Scientist: The nanobody covers a short helix and the following loop near the N terminus of its target, a putative pterin-4-alpha-carbinolamine dehydratase.

The target is: MAIPSPLTDAERARLPEVLPDWSVVEGRDAIQRTYRFADFSTAWAFMSRGALSAEQLGHHPEWFNVYNRVEVVLTTHDCGGLSELDVALARALDTFARPLVEPAD

The starting binder is: QVKLEESGGGLVQAGGSLRLSCAASGRTSSILIMGWFRQTPGKERELVAAIGWSSSSTHYADSVKGRFTISRDNAKSTVYLQMNSLKPEDTAVYYCAALPTSSLRYYWGPGTQVTVSS

The two are predicted to dock like this:
Amino acid sequence: MAIPSPLTDAERARLPEVLPDWSVVEGRDAIQRTYRFADFSTAWAFMSRGALSAEQLGHHPEWFNVYNRVEVVLTTHDCGGLSELDVALARALDTFARPLVEPAD
Amino acid sequence: QVKLEESGGGLVQAGGSLRLSCAASGRTSSILIMGWFRQTPGKERELVAAIGWSSSSTHYADSVKGRFTISRDNAKSTVYLQMNSLKPEDTAVYYCAALPTSSLRYYWGPGTQVTVSS
């Protein structure tokens, strides 16, 4: 099992393109996004898919849920900051959220 | 918070050289990465080169590697893009960009036109 490496400057330079809806947590090498859904049931569906994906990846979020709001923070403790695992999970969560916050095509 | 001004663009013959400059002002101590992007009409901006503000690590797009060099002068809060062996396909508006430690959003300069004639 490989220990994740910190993001390089080259990878960080591309983060605004890859994760346009995320922001940096003040004072931490971590990213955050708050998702808002129609109701608790929808927020829980999102978290349920997110939890399964996190388990498959072996990388888990810091997150908080109240009713329709899910606040997510991603960082990699083993490397003291952001790694590719954080980016991968962030992209998965964005993918899961998209059909739940936007009308179906 | 951070203001960027580019200079050094212009018209140049293929095979020639230009040096772009970008002066940063404001809260420059919060900058993590400086870079240069370029954009042609109808296309998305693409990263050309980036340099870590403290680390001095550099990154280049494959299309410019070996021809372009990014550097910085922290005393002047300025980054440079030395562009050598220019080709017509390098024609674009070049934007200086700064990525702060606290954000996933670049601050952008107004851009400077570079035109490479054959």

Colleague: All structures here are predictions, and effects on binding are computed from them rather than measured. The binder's CDR1 and CDR2 loops face the helix, while CDR3 reaches along to the target loop.

Scientist: What do the binder changes H59→W, S102→W and L104→F do?

Colleague: The design is predicted to bind worse than the start, which we keep. In CDR2, H59 hydrogen-bonds to target R14. In CDR3, S102 grazes target V24 and L104 nestles against target L15, W22, S23 and V24. Larger rings may not fit, but the variant cannot be placed reliably.

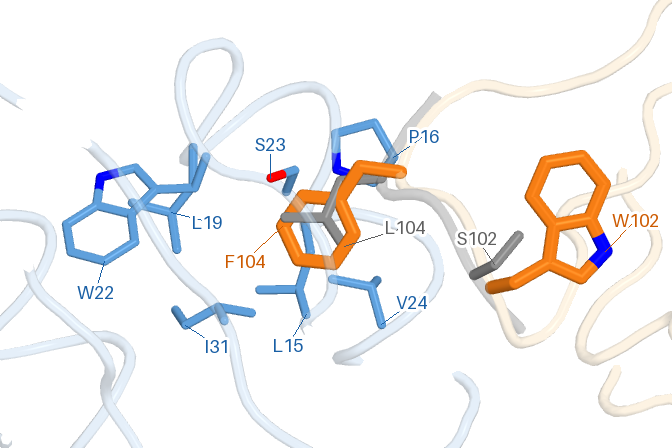
L104→F and S102→W near target L15, W22 and V24, with old side chains gray, new ones orange and target residues blue. These views use one predicted model apiece and draw its polar contacts as dashes; some don't hold up in repeat predictions, and the text doesn't count them.

Scientist: What about L32→A in CDR1 and T101→Y in CDR3?

Colleague: The predicted effect is positive, making this the best design so far. Before and after, these positions only brush target R12 and V24, respectively. Binder L99 gains packing against target R12 and P16, while binder Y106 loses its packing on target A13, so the benefit may be indirect.

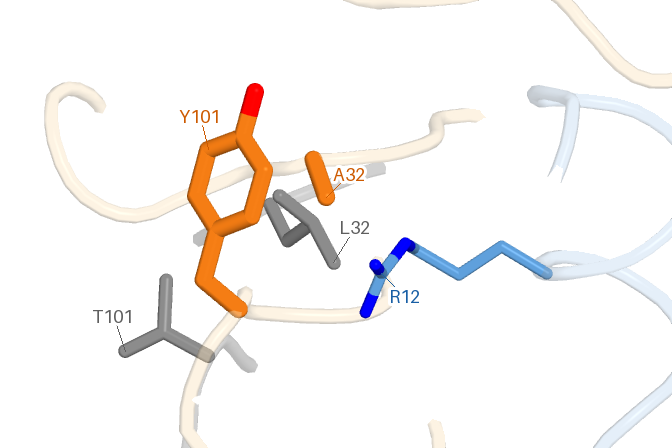
T101→Y and L32→A with target R12.

Scientist: Keeping those, what about S57→G and H59→R in CDR2?

Colleague: That design is far inferior by the score, with no dependable pose. Glycine removes the hydroxyl that hydrogen-bonds to target D9, and arginine may be repelled by target R14, the histidine's partner.

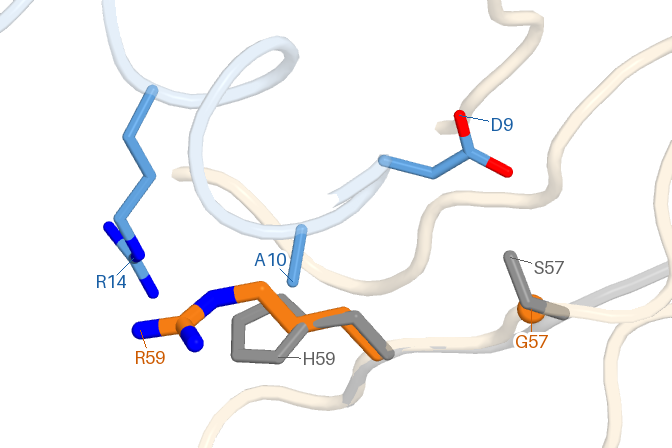
H59→R and S57→G overlaid on the earlier pose, with target D9, A10 and R14.

Scientist: And L104→K with Y106→K in CDR3?

Colleague: They are predicted to be strongly deleterious, and the new contacts are uncertain. Binder L104 occupies a largely nonpolar patch, now including target I31, while binder Y106 rests on target P16 and hydrogen-bonds to the target's A13 backbone. Burying charges there is probably costly.

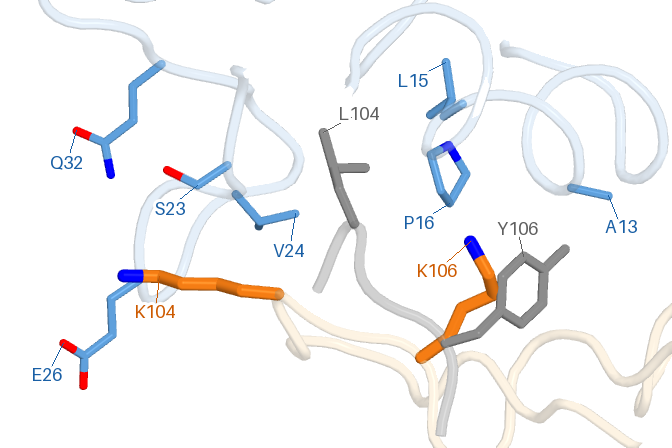
L104→K and Y106→K on the earlier pose, near target A13, L15 and P16.

Scientist: How do H59→E and, in CDR3, L99→Q fare?

Colleague: The design is predicted to bind much worse and has no reliable placement. Glutamate might seem a good partner for target R14, but it comes with a polar glutamine replacing the leucine against target R12 and P16. Either change could be responsible.

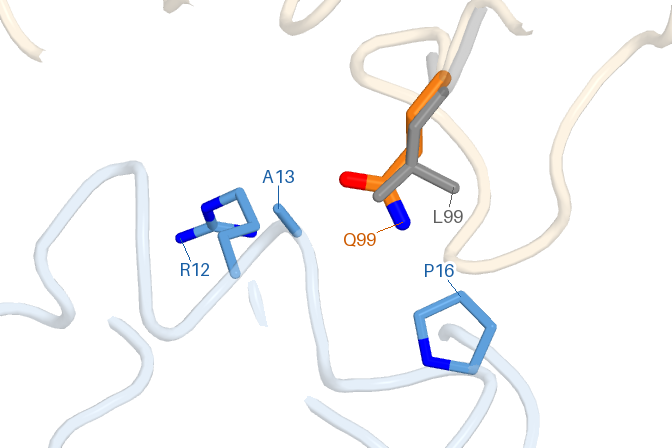
L99→Q superimposed on the earlier pose, with target R12, A13 and P16.

Scientist: What of G52→A, S57→F and Y101→W?

Colleague: Their predicted effect is strongly negative, leaving the pose unresolved. Phenylalanine cannot replace serine's hydrogen bond to target D9. Binder G52 in CDR2 and Y101 only skim target D9 and V24, though extra bulk may crowd their loops.

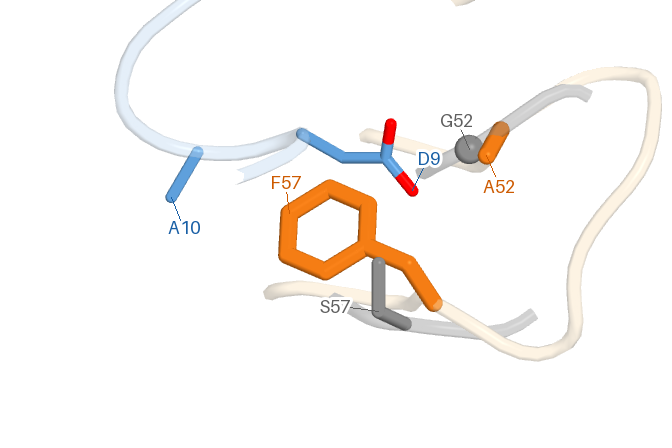
S57→F and G52→A beside target D9 and A10.

Scientist: And H59→S with L99→I?

Colleague: By the score, this is far inferior, and its geometry is unclear. Serine may be too short to reach target A10 and R14 as histidine does. Isoleucine stays nonpolar but branches nearer the backbone, perhaps disturbing packing against target R12 and P16.

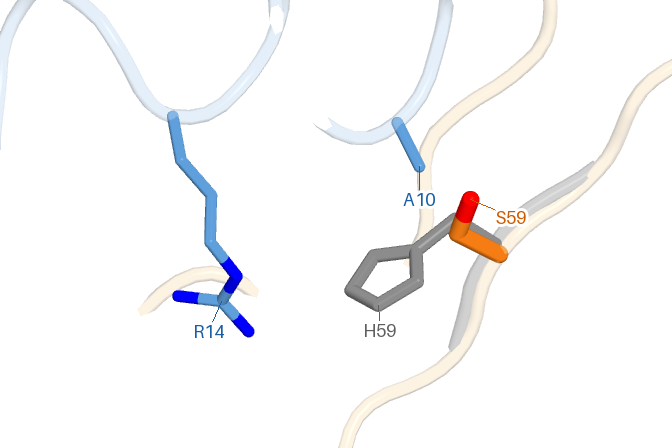
H59→S on the earlier pose, with target A10 and R14.

Scientist: Suppose CDR3 takes S102→W, S103→Y and L104→F.

Colleague: That is predicted to bind much worse. Both serines lie at the edge of target V24, and the leucine fits beside target L15 and W22. Consecutive aromatic residues may overfill the space, although no trustworthy pose confirms it.

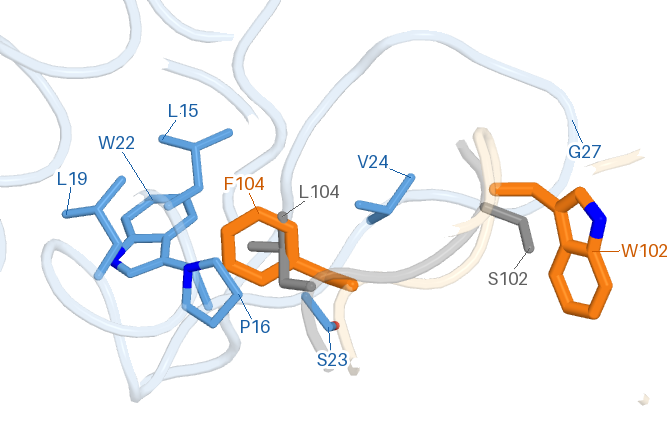
L104→F and S102→W near target L15, W22 and V24.

Scientist: What if L104→F comes with Y101→V instead?

Colleague: The predicted effect is again strongly negative, with the placement in doubt. The tyrosine makes little contact with target V24, whereas the leucine is well surrounded. Every design with F104 has fared worse, suggesting the rigid ring fits poorly, but none isolates it.

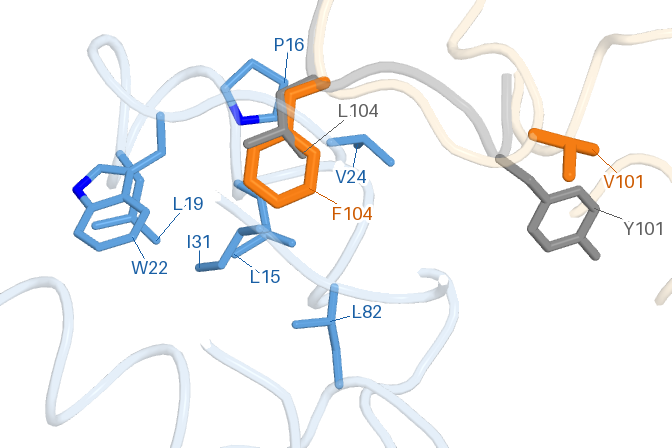
L104→F and Y101→V with target L15, W22, V24 and I31.

Scientist: How about S103→T and L104→D?

Colleague: The pair is predicted to be highly deleterious, and no clear pose emerges. Threonine adds just a methyl group near target V24. Aspartate seems the likelier cause, bringing charge where leucine meets target L15, W22 and I31.

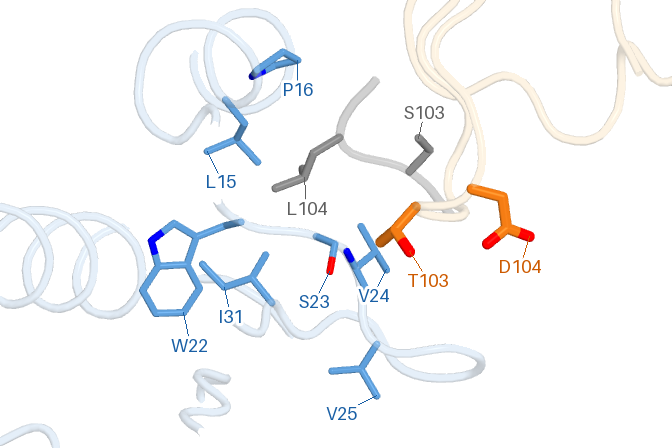
L104→D and S103→T overlaid on the earlier pose, with target L15, W22 and V24.

Scientist: And S103→R with Y106→L?

Colleague: This design is far inferior by the score, its contacts undetermined. Leucine lacks the flat ring that probably suits target P16, and arginine adds bulk and charge where serine only grazes target V24.

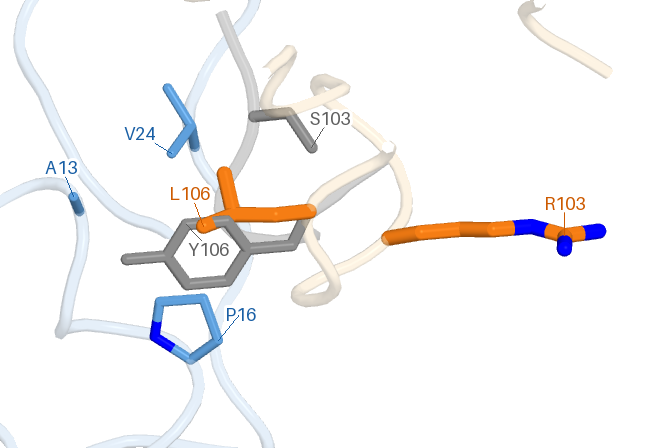
Y106→L and S103→R near target A13, P16 and V24.

Scientist: What happens with I33→A, S55→G and Y101→R?

Colleague: It is predicted to bind worse. In CDR1, alanine only brushes target D9 and A13, where isoleucine packs. In CDR2, glycine loses serine's hydrogen bond to target D9, and binder R101 hardly reaches target D9 or V24. Binder S57 and H59 also lose their hydrogen bonds, and H59 its packing on target A10. CDR2 seems to loosen, although binder Y106 regains packing on target A13.

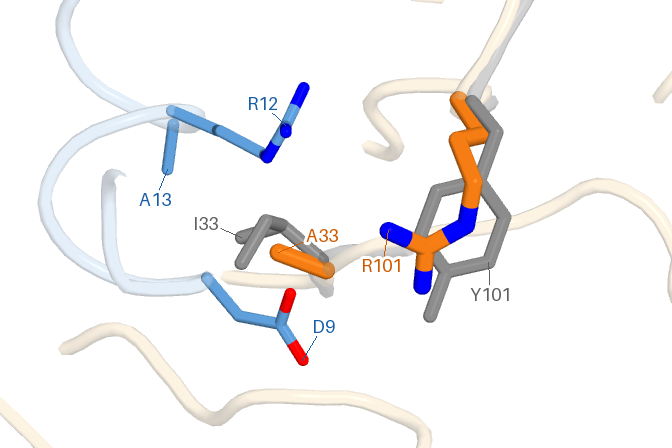
I33→A and Y101→R with target D9, R12 and A13.

Scientist: What about S57→T and S102→N?

Colleague: The predicted effect is strongly negative. Threonine retains a hydroxyl for target D9, and binder S102 scarcely meets target V24. With no reliable new pose, the contacts do not explain this result.

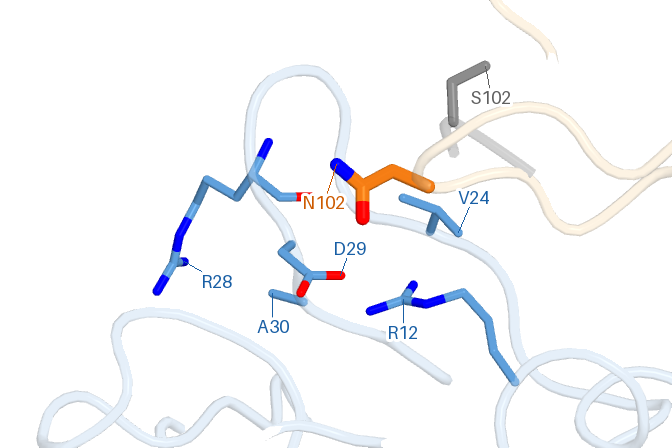
S102→N on the earlier pose, near target R12, V24 and D29.

Scientist: And G52→P, S103→A and R105→H?

Colleague: Together they are predicted to be strongly deleterious, with no settled arrangement. The original residues lightly touch target D9, V24 and P20, respectively. Proline restricts the backbone far more than glycine and may distort CDR2.

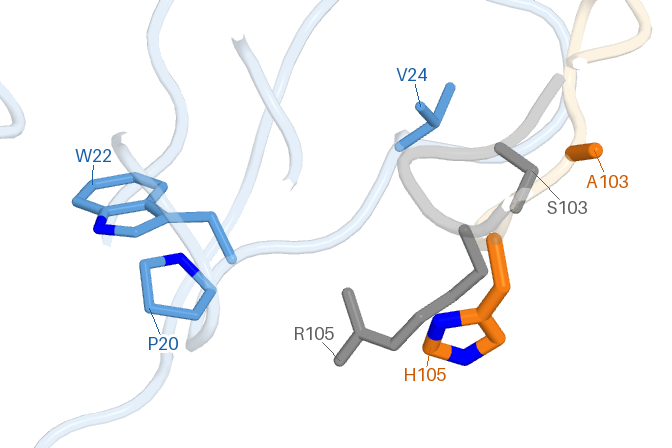
S103→A and R105→H superimposed on the earlier pose, with target P20, W22 and V24.

Scientist: How do A50→V and S102→T do?

Colleague: They are superior by the score and join the best design so far. In CDR2, valine packs against target A13, which alanine hardly reaches, plausibly filling a small nonpolar gap. Threonine, like serine, only skims target V24, but its contribution cannot be separated.

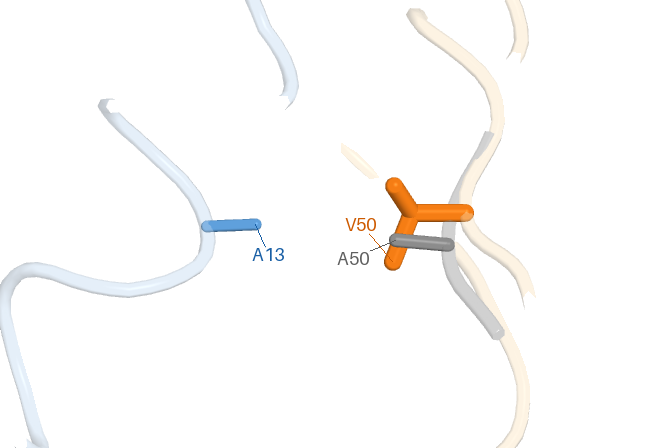
A50→V beside target A13.

Scientist: From that design, what about A32→V and L104→M?

Colleague: Binding is predicted to be much worse. Valine loses alanine's faint contact with target R12. Methionine stays in the leucine's patch, gaining target L19 but losing target V24. Shape may matter there as well as hydrophobicity, though either change could be at fault.

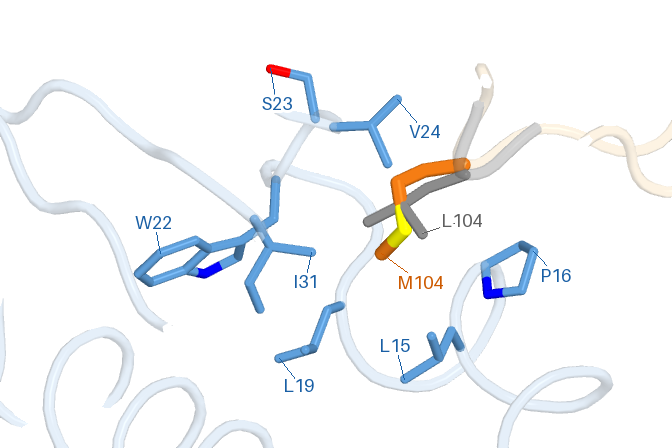
L104→M among target L15, L19, W22, V24 and I31.

Scientist: And I33→R with L104→T?

Colleague: The design is far inferior by the score and cannot be positioned with confidence. Binder I33 lies against target D9, R12 and A13, where arginine could meet both attraction and repulsion. Threonine is probably too short and polar for the leucine's patch.

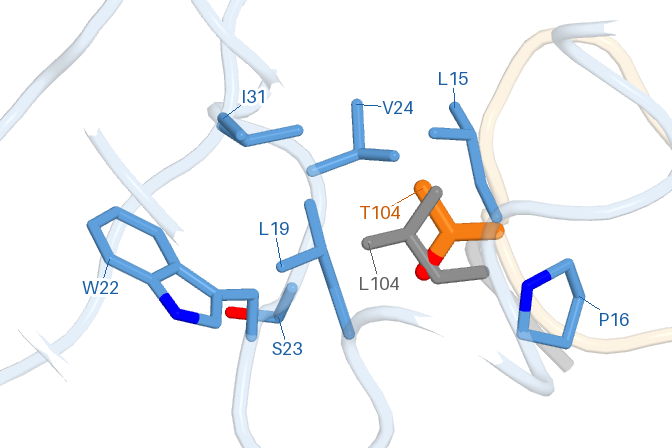
L104→T on the earlier pose, with target L15, W22 and I31.

Scientist: What do I33→A and S55→G do on this background?

Colleague: They are predicted to be highly deleterious, and the pose is uncertain. Trimming these side chains presumably sacrifices packing on the target helix and a hydrogen bond to target D9, as it does in the earlier design carrying them.

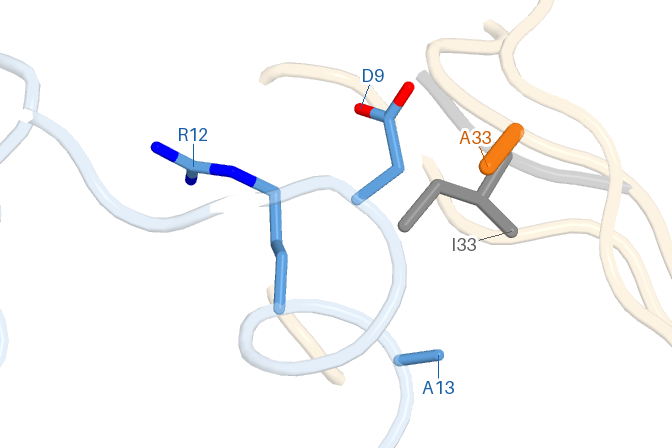
I33→A overlaid on the earlier pose, near target D9, R12 and A13.

Scientist: And I33→V, M34→V and S54→R?

Colleague: This design is predicted to bind better, so all three are kept. Binder V33 holds target D9 and A13 but gives up target R12. Positions 34 in CDR1 and 54 in CDR2 make no lasting target contact before or after, so the contacts leave the gain unexplained.

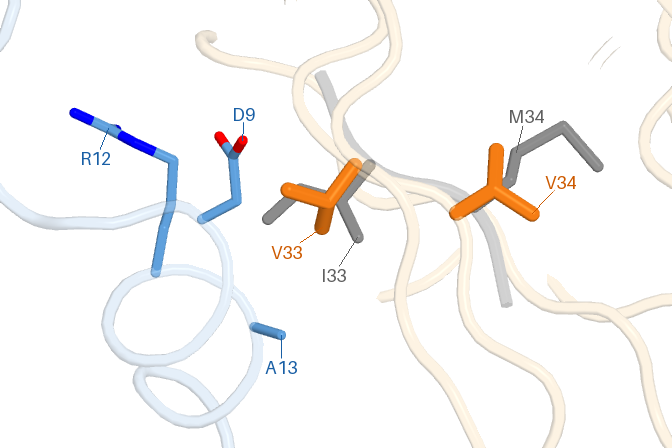
I33→V and M34→V with target D9, R12 and A13.

Scientist: Which design is best overall?

Colleague: That one, carrying L32→A, I33→V, M34→V, A50→V, S54→R, T101→Y and S102→T. It is predicted to bind much better than the start, with a confidently modelled interface.

Its sequence is: QVKLEESGGGLVQAGGSLRLSCAASGRTSSIAVVGWFRQTPGKERELVAVIGWRSSSTHYADSVKGRFTISRDNAKSTVYLQMNSLKPEDTAVYYCAALPYTSLRYYWGPGTQVTVSS

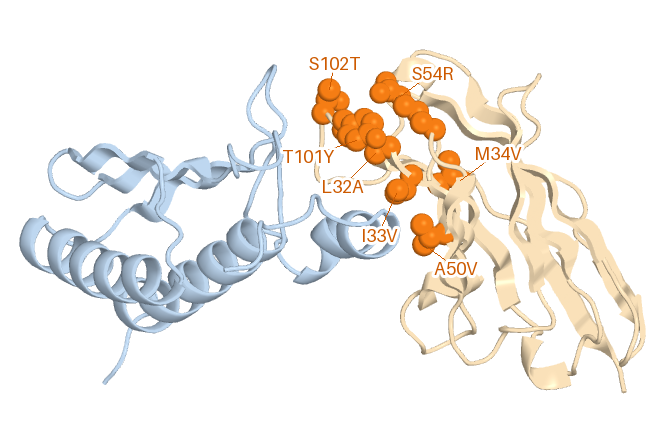
The whole final complex, with the target pale blue, the binder pale orange and side chains that differ from the start as orange spheres.

Scientist: So what does this target want from a binder?

Colleague: Along the helix, the predictions favor moderately sized nonpolar side chains: binder V33 and V50 against target A13, and binder L99 against target R12 and P16. Small hydroxyl-bearing residues, binder S55 and S57, hydrogen-bond to target D9. Binder H59 rests on target A10, though its hydrogen bond to target R14 is absent from the final design.

In CDR3, they favor leucine at 104 against target L15, W22, S23, V24 and I31, and tyrosine at 106 over target A13 and P16. Binder Y101 ends up packed on target R12, while binder R105 and Y106 hydrogen-bond to the target backbone at P20 and A13.

Because changes always come in groups, single-position lessons are inferences. Still, the predictions argue against replacing binder L104, even with another nonpolar residue, against disturbing S55, S57, H59, L99 or Y106, against enlarging G52, and against alanine or arginine at 33. They favor preserving that core and making modest adjustments of size around it.